Mutations in a nanobody modelled against the type VI secretion amidase effector Tae4

Target, Tae4 from Gammaproteobacteria: MRPSFHKLSSNFYSATAYMPNYLSGDKLYDEVGLSYQGLIKQNAAYANTCATRMSLALLKSGIIFDGRLQIKSGKFKGRYLETGAKLLADQLMRPSVFGKPKIYRPNNFSNQVLGSKGVVLFWKIDGYGGGHIDLIDSTNVDNDAECSSACYYDCREIWFWELK

Starting nanobody: QVQLQESGGGLVQPGGSLRLSCAASGFTFSGGPFSWVRQAPGEGREWVSSIIVSDDSTYYDDSVKGRFTIARDNVKNTLYLLMDSLKSDDTAVYYCTTHVGNPDDDGGPDVWGQGTQVTVSS

Predicted complex (target, then binder):
């Protein structure tokens, strides 16, 4: 079952310092009893927090999914984060979670989702080889995903789950 | 399409300084985290430093903290590693890389440069 966009977005920490809902990566992981720098030392890819921020927002919104990184303290101790953007999207695709997304090409996505809001995965972003998962609100121009223009225009495909 | 190219390595005496550069083509340093990673002969990859572009926060391995500084220049589309007080243990090939996925994500390989050799010897 999909949460409302308002519920999910109200639980979502921004990675961008000037946003009012900003939380740094180290504070984000402190909330769940993990060391951000300790994770980065194990694998520098942990420096990317987009999927962790989405995982935590989903947990706070009552969504049940599987993940690979166990929460060590706080409200969700013993539950799991999924730190991979594509792996989290694969969890959301399950019928028991969000179900199938609509899949778009980069060149037609923005126009086709005008007036919609929800969860987006940008997959195989040019220059990265991986993905980015985030919130978008195309009902309001100020709520674009926290990603470069390469996410929107230079990726292999875009998965979108509309939320009410 | 996206390419990263490191430069600025060389031979230096202990206590010396170097500035490494990582030039990007095909994208800009405006999105995700970027890192310096090093590899000494016969050893595994070792994380050195990361910068998170969205909030400009920086992180350093304890072995280089206080001696190395990571920085970026969006105008030149270049990532830097400023290395001071170099020690023999810093001898390695230094790579810049970007990380858009997460550990063990099947998103494909991270983008890596070819590396630049830093050799610290008396």
């Amino acid at each position: 079952m999909r949460p409302s966009f308002h519920k999910l977005s109200s639980n979502f920490y921004s990675a961008t310092a000037y946003m009012p809902n900003y939380l740094s990566g180290d504070k984000l992981y402190d909330e769940v009893g993990l060391s951000y720098q300790g994770l980065i030392k194990q694998n520098a890819a942990y420096a990317n927090t987009c999927a962790t921020r989405m995982s935590l927002a989903l947990l706070k919104s009552g969504i049940i999914f599987d993940g690979r990184l166990q929460i060590k303290s706080g409200k969700f101790k013993g539950r799991y984060l999924e730190t991979g953007a594509k792996l989290l999207a694969d969890q959301l695709m399950r019928p028991s979670v969000f179900g199938k997304p609509k899949i778009y090409r980069p060149n037609n996505f923005s126009n086709q989702v005008l007036g919609s809001k929800g969860v987006v995965l940008f997959w195989k972003i040019d220059g990265y080889g991986g993905g980015h998962i985030d919130l978008i609100d195309s009902t309001n121009v100020d709520n674009d995903a926290e990603c470069s223009s390469a996410c929107y225009y230079d990726c292999r495909e875009i998965w979108f789950w509309e939320l009410k | 399409q996206v390419q990263l190219q490191e430069s600025g390595g060389g031979l230096v005496q202990p206590g010396g300084s170097l500035r490494l550069s990582c030039a990007a083509s095909g994208f800009t340093f405006s999105g995700g985290p970027f890192s310096w990673v090093r590899q000494a002969p016969g050893e595994g990859r070792e994380w050195v430093s990361s910068i998170i572009v969205s909030d400009d926060s920086t992180y350093y391995d304890d072995s280089v903290k206080g001696r190395f500084t990571i920085a970026r220049d969006n105008v030149k589309n270049t990532l830097y590693l400023l290395m001071d007080s170099l020690k023999s243990d810093d001898t390695a090939v230094y790579y810049c890389t970007t990380h858009v996925g997460n550990p063990d994500d099947d998103g494909g390989p991270d983008v890596w440069g070819q590396g630049t050799q830093v050799t610290v010897s008396s």

The site spans helices and loops of Tae4. The binder's CDR3 lies against target Ala44 to Asn48, Arg68, Gly84, Ala85 and the loop from Lys124 to Gly130. CDR2 meets target Ala15, Ala17, Tyr22 and Tyr36, while the framework covers target Gln37, Ile40 and Lys41.

All structures and outcomes here are computed predictions, and binding has not been measured. Numbering is sequential along each chain and follows no antibody scheme. Residues belong to the binder unless marked as the target's. Each candidate is made from, and compared with, the best design so far, called the incumbent.

1. Arginine in place of Ser54, glycine in place of Asn102 and serine in place of Pro103 are predicted to destabilize the complex greatly. In the incumbent, these positions touch target Ala15 and Ala17, target Gly84, and target Ala45, Tyr46 and Arg68, respectively. The candidate has no reliable pose, so the loss cannot be traced to one mutation.

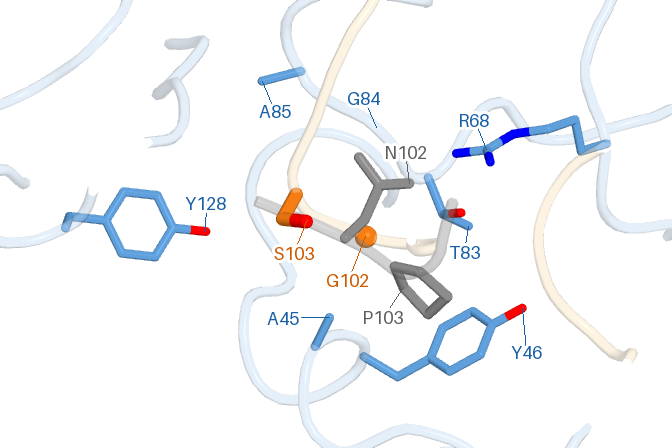
Glycine in place of Asn102 and serine in place of Pro103 (old side chains gray, new orange), with target Tyr46, Arg68 and Gly84 (blue). The close-ups each come from a single predicted structure, whose polar contacts are dashed; some don't hold up in repeat predictions, and the text doesn't count them.

2. With aspartate in place of Ser30, glycine in place of Tyr59, aspartate in place of Asn102 and alanine in place of Gly107, predicted binding is far weaker. The binder cannot be placed with confidence. Removing the Tyr59 ring, which rests on target Tyr36, is one plausible cost.

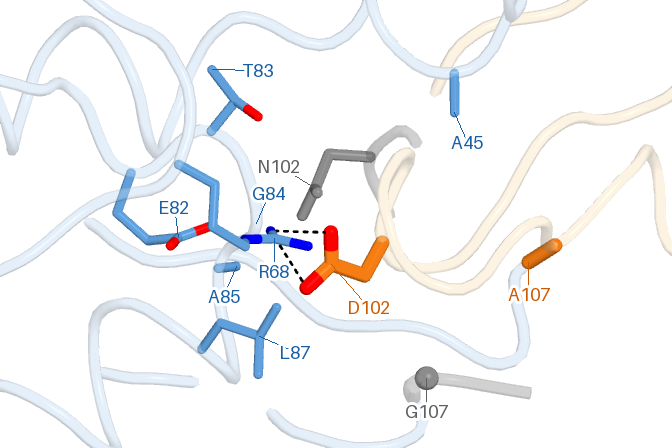
Aspartate in place of Asn102 and alanine in place of Gly107, with target Arg68, Glu82 and Gly84.

3. Phenylalanine in place of Pro33, methionine in place of Asn102, valine in place of Asp106 and histidine in place of Val111 give weaker predicted binding. Phe33 adds packing on target Ala44 and Ala45, and residue 102 moves from target Gly84 to target Ala45 and Tyr46. Ser54 loses its backbone hydrogen bond to target Ala17, but other hydrogen bonds appear, so the contacts leave the decline unexplained.

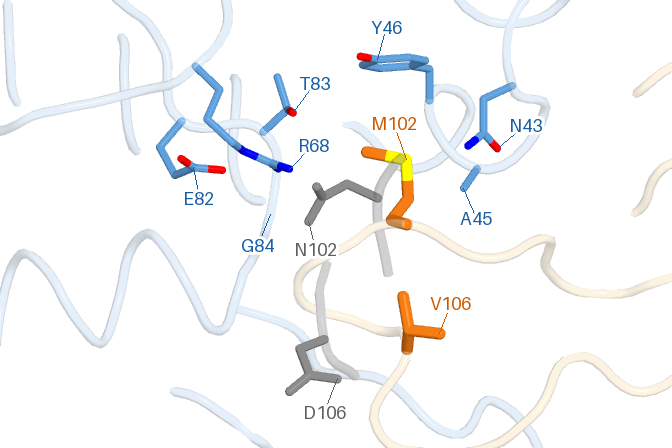
Methionine in place of Asn102 and valine in place of Asp106, with target Ala45, Tyr46 and Gly84.

4. Methionine in place of Gly32, histidine in place of Tyr59 and aspartate in place of Val100 are predicted to destabilize the complex severely. No dependable pose emerges. Val100 lies against target Tyr128 in the incumbent, and burying a carboxylate there would probably be costly.

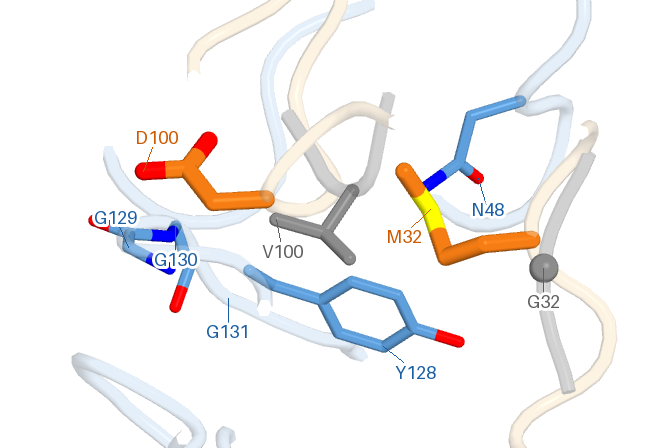
Aspartate in place of Val100 and methionine in place of Gly32, overlaid on the incumbent's pose, with target Asn48 and Tyr128.

5. This candidate carries aspartate in place of Gly32, serine in place of both Asp55 and Pro103, and tyrosine in place of Asp104. Predicted binding is weaker. Tyr104 rests on target Asn43 and Tyr46 but gives up the salt bridge to target Arg68. Ser103 also loses its backbone hydrogen bond to that arginine, and Ser55 lacks the hydrogen bond to target Tyr22. The new packing apparently cannot repay these polar losses.

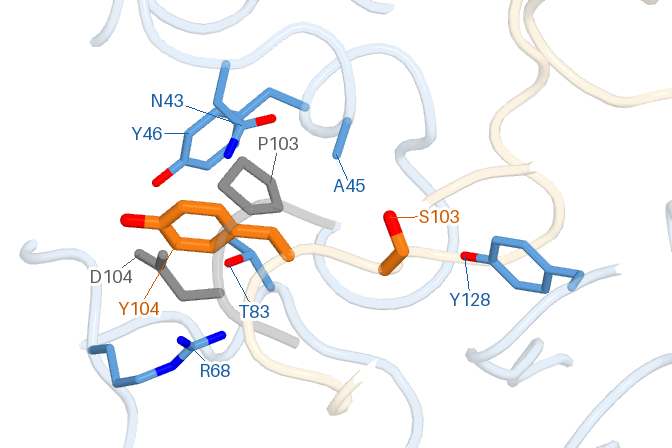
Serine in place of Pro103 and tyrosine in place of Asp104, with the incumbent overlaid on the new pose beside target Tyr46 and Arg68.

6. Phenylalanine in place of Gly101 and aspartate in place of Asn102 make predicted binding much weaker. Gly101 grazes target Ala45 and Asn48 and may have no room for a ring, although the candidate's pose is too uncertain to show this.

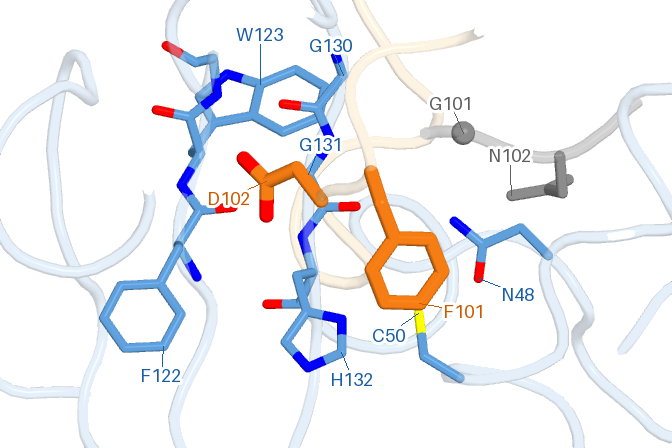
Aspartate in place of Asn102 and phenylalanine in place of Gly101, overlaid on the incumbent's pose, with target Asn48 and His132.

7. Threonine in place of both Asp55 and Asp110, phenylalanine in place of Gly101 and asparagine in place of Gly107 are predicted to destabilize the complex greatly. The pose is again unresolved. Bulk at position 101 is a suspect once more, but the hydrogen bonds from Asp55 to target Tyr22 and from Gly107 to target Lys124 and Gly130 are also at risk.

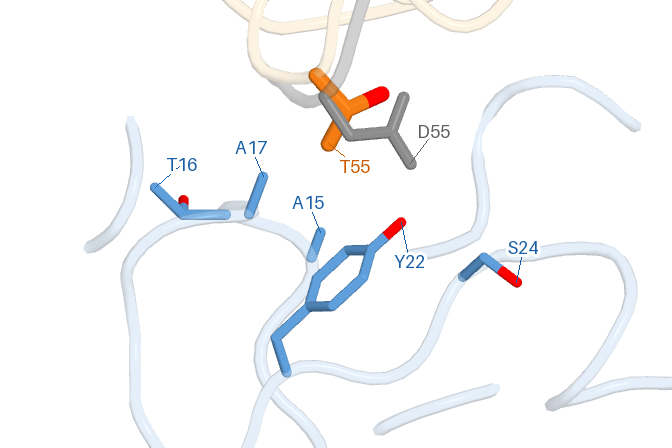
Threonine in place of Asp55, overlaid on the incumbent's pose, with target Ala17 and Tyr22.

8. With aspartate in place of Ile52, threonine in place of Ser54 and serine in place of Asn102, predicted binding is far weaker. The new contacts cannot be modelled reliably. Ile52 brushes target Tyr36 and Ala47, a largely nonpolar patch that may suit a charge poorly.

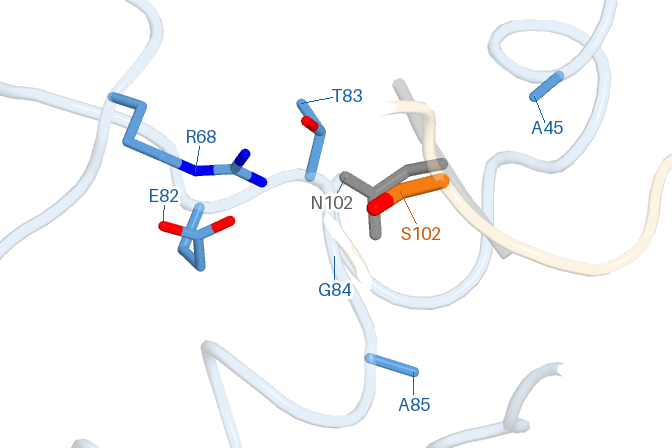
Serine in place of Asn102, with target Thr83, Gly84 and Ala85.

9. Tyrosine in place of Ser35, valine in place of His99 and leucine in place of Pro103 are predicted to destabilize the complex strongly. Tyr35 gains a hydrogen bond to target Ala44, while residue 99 leaves target Ala44 and Ala45 for target Tyr128. Leu103 keeps the proline's contacts, but the binder shifts and Asn102 leaves target Gly84. The added bulk may displace the binder more than it improves the fit.

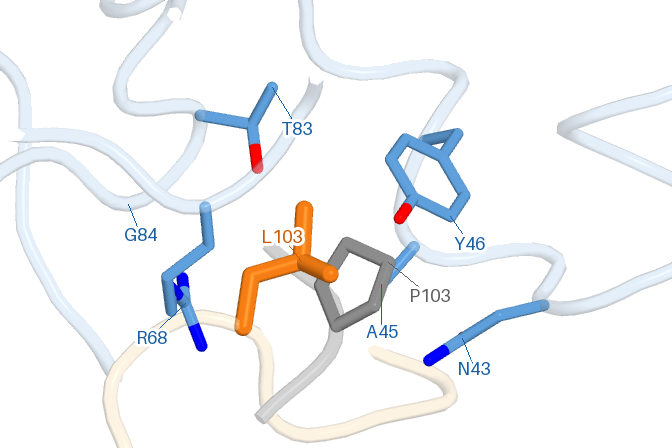
Leucine in place of Pro103, with target Ala45, Tyr46 and Thr83.

10. Tyrosine in place of Phe29, proline in place of Asp106, glutamate in place of Gly107 and serine in place of Gly108 are predicted to stabilize the complex. Where Asp106 only skims target Trp123, Pro106 nestles against target Lys86, Leu87 and Trp123. Glu107 keeps the backbone hydrogen bond to target Lys124 but loses that to target Gly130, and Tyr29 and Ser108 make light contacts. A rigid, nonpolar ring plausibly suits the patch at position 106, though its effect is not isolated. All four mutations are carried forward.

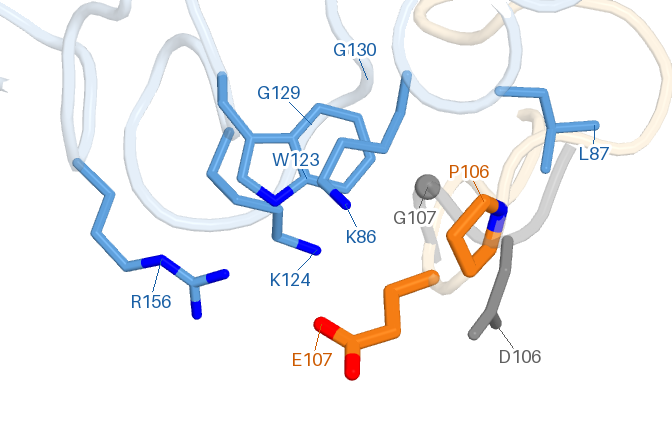
Glutamate in place of Gly107 and proline in place of Asp106, with target Leu87, Trp123 and Lys124.

11. Alanine in place of Pro103 and glutamine in place of Pro106 weaken predicted binding. Ala103 keeps most contacts but no longer reaches target Thr83, and Gln106 loses the packing on target Lys86, Leu87 and Trp123. Both lost packing and a more flexible loop may contribute.

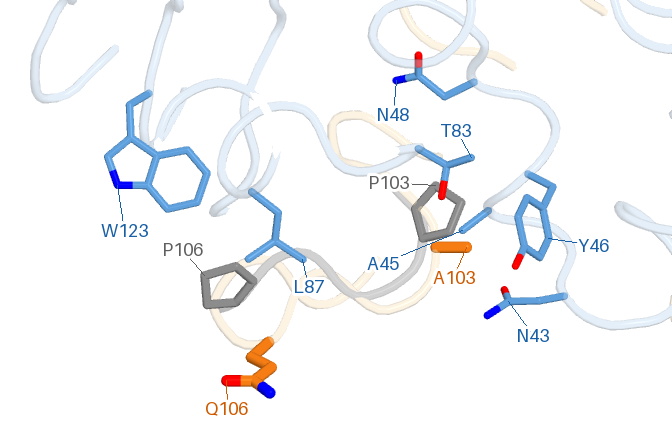
Alanine in place of Pro103 and glutamine in place of Pro106, with target Thr83, Leu87 and Trp123.

12. Phenylalanine in place of Pro33 and arginine in place of Asn102 are predicted to destabilize the complex greatly. Arg102 loses a hydrogen bond to the backbone of target Gly131 and brings its positive charge close to target Arg68. Repulsion probably outweighs the wider packing of Phe33 on target Ala44 and Ala45.

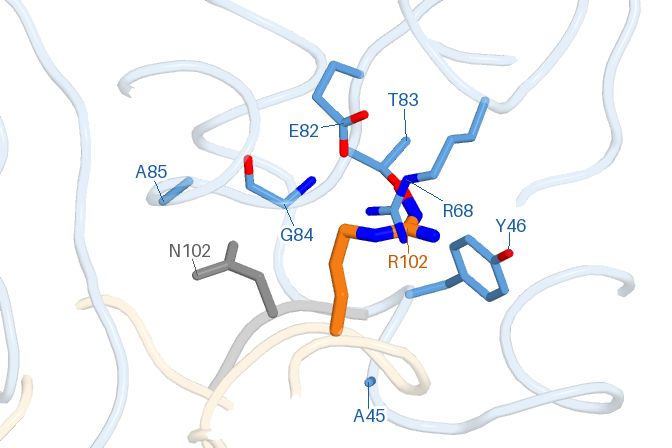
Arginine in place of Asn102, with target Arg68 and Gly84.

13. With glycine in place of both Asp56 and Asn102, predicted binding is stronger. Position 56 has no lasting contact before or after. Gly102 touches the target only lightly, but Gly101 gains a backbone hydrogen bond to target Ala85 and Val100 reaches target Gly130. Removing the side chain may let the neighbouring residues settle closer. This candidate becomes the incumbent, although Gly102 was also part of candidate 1.

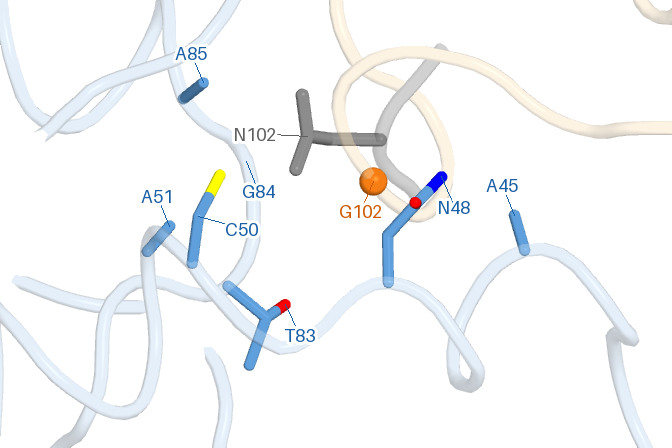
Glycine in place of Asn102, with target Asn48, Gly84 and Ala85.

14. Phenylalanine in place of both Gly32 and Ser50, with arginine in place of both Tyr59 and Asp105, leaves predicted binding far weaker. No trustworthy pose results. In the incumbent, Asp105 hydrogen-bonds to the backbone of target Ala85, Lys86 and Leu87. Such a run of amides typically cradles a carboxylate, a role arginine is unlikely to fill.

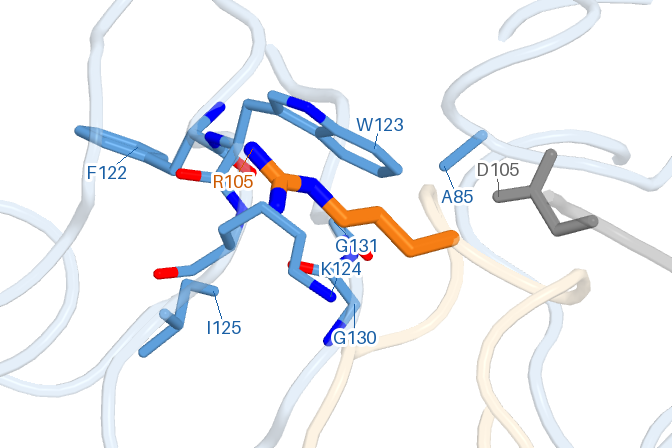
Arginine in place of Asp105, overlaid on the incumbent's pose, with target Ala85, Trp123 and Lys124.

15. Aspartate in place of Phe27, methionine in place of Asp55 and isoleucine in place of Val100 are predicted to destabilize the complex severely. The pose is uncertain. Likely costs include the packing of Phe27 on target Ile125 to Gly127 and Ala150, and the hydrogen bond from Asp55 to target Tyr22.

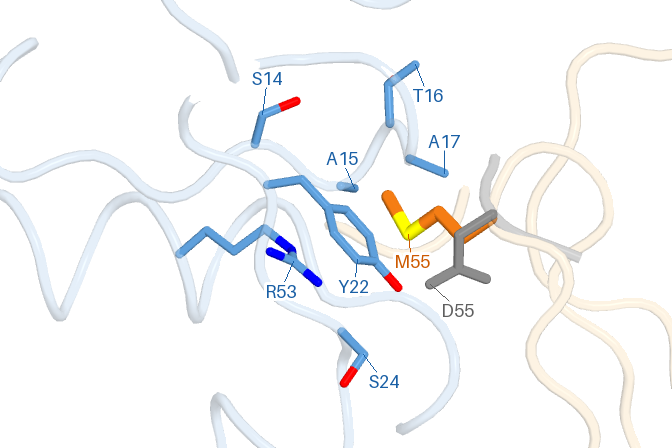
Methionine in place of Asp55, overlaid on the incumbent's pose, with target Ala17 and Tyr22.

16. Asparagine in place of Ile52 and tryptophan in place of Tyr59 give much weaker predicted binding. Position 52 keeps its light contacts. Trp59 spreads over target Tyr36, Gln37, Ile40 and Ala47 but loses the hydrogen bond to target Asp26, while Ser54 disengages from target Ala15. The larger ring may disturb the seating of CDR2.

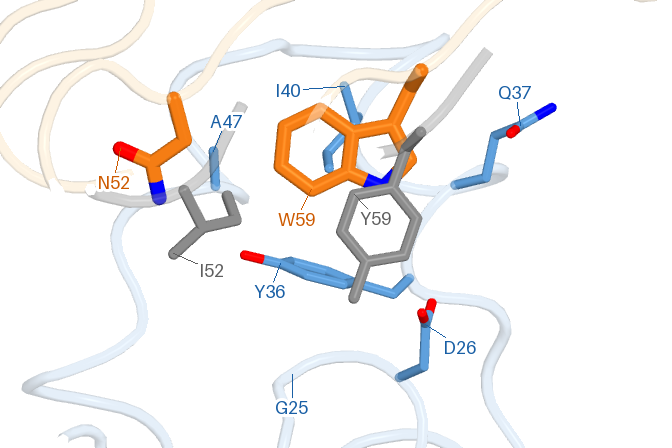
Tryptophan in place of Tyr59 and asparagine in place of Ile52, with target Asp26, Tyr36 and Ile40.

17. Alanine in place of Pro33, leucine in place of Val53 and arginine in place of Ser54 are predicted to stabilize the complex. Arg54 lies along target Ala15 and Thr16, trading the serine's hydrogen bonds for one to the backbone of target Glu146. Ala33 makes lighter contact than the proline, and Leu53 makes none that persists. Thr28 and Tyr29 gain backbone hydrogen bonds to target Gly127, so the benefit may reflect a resettled CDR1 as well as the arginine's reach. All three mutations are retained.

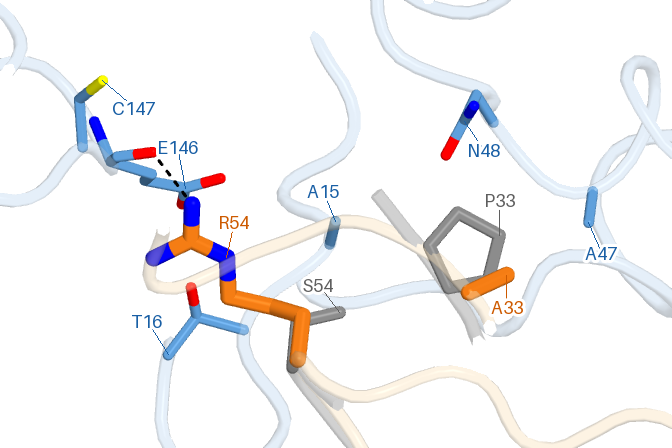
Arginine in place of Ser54 and alanine in place of Pro33, with target Ala15, Ala47 and Glu146.

18. With leucine in place of Gly102 and arginine in place of Asp105, predicted binding is far weaker. Arg105 loses the hydrogen bonds to target Ala85, Lys86 and Leu87 and finds no stable partner. The binder shifts, leaving Leu102 near target Lys124 and Gly130 and breaking the CDR1 bonds to target Gly127. This suggests that Asp105 is an anchor, although bulk at position 102 may share the blame.

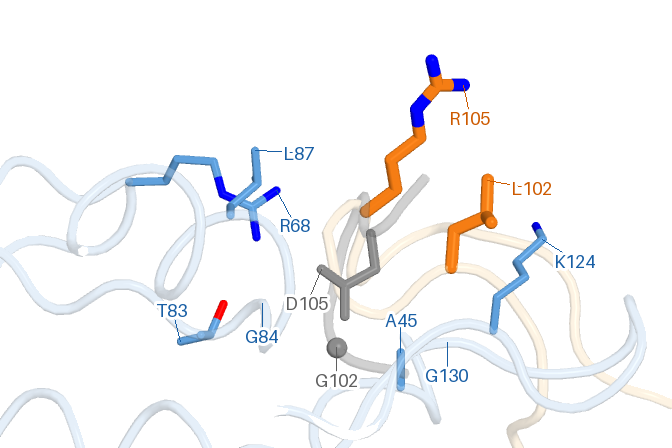
Arginine in place of Asp105 and leucine in place of Gly102, with target Gly84, Leu87 and Lys124.

The best design is candidate 17, which includes the mutations of candidates 10 and 13. Its interface is modelled with confidence, and its predicted binding is far stronger than that of the starting nanobody.

Final sequence: QVQLQESGGGLVQPGGSLRLSCAASGFTYSGGAFSWVRQAPGEGREWVSSIILRDGSTYYDDSVKGRFTIARDNVKNTLYLLMDSLKSDDTAVYYCTTHVGGPDDPESPDVWGQGTQVTVSS

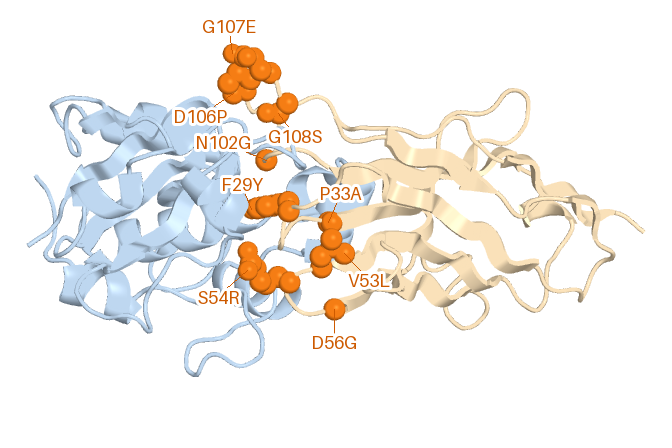
The whole final complex, with the target pale blue, the binder pale orange and side chains that differ from the start as orange spheres.

The predictions favor a closely fitting CDR3 with two acidic anchors: Asp104 pairs with target Arg68, and Asp105 binds the backbone of target Ala85 to Leu87. Prolines flank them, Pro103 on target Ala45, Tyr46 and Thr83, and Pro106 on target Lys86, Leu87 and Trp123. Glycines at 101 and 102 appear to allow a close approach, and in the final model Glu107 forms a salt bridge with target Arg156.

Outside CDR3, the favored design has Tyr29 hydrogen-bonded to target His132, a long Arg54 reaching target Glu146, Asp55 bonded to target Tyr22, and Ile52 and Tyr59 against target Tyr36. The framework contributes Trp47 on target Ile40 and Asp61 paired with target Lys41, neither of which is varied.

The predictions disfavor arginine at 102 or 105, bulky residues at 32, 33 or 101, aspartate at the nonpolar positions 27, 52 and 100, and added packing that costs an existing hydrogen bond or salt bridge. Because every candidate combines mutations, these preferences are inferences. Arg54 and Gly102 each appear in both a losing and a winning candidate, so one poor combination does not rule out its members.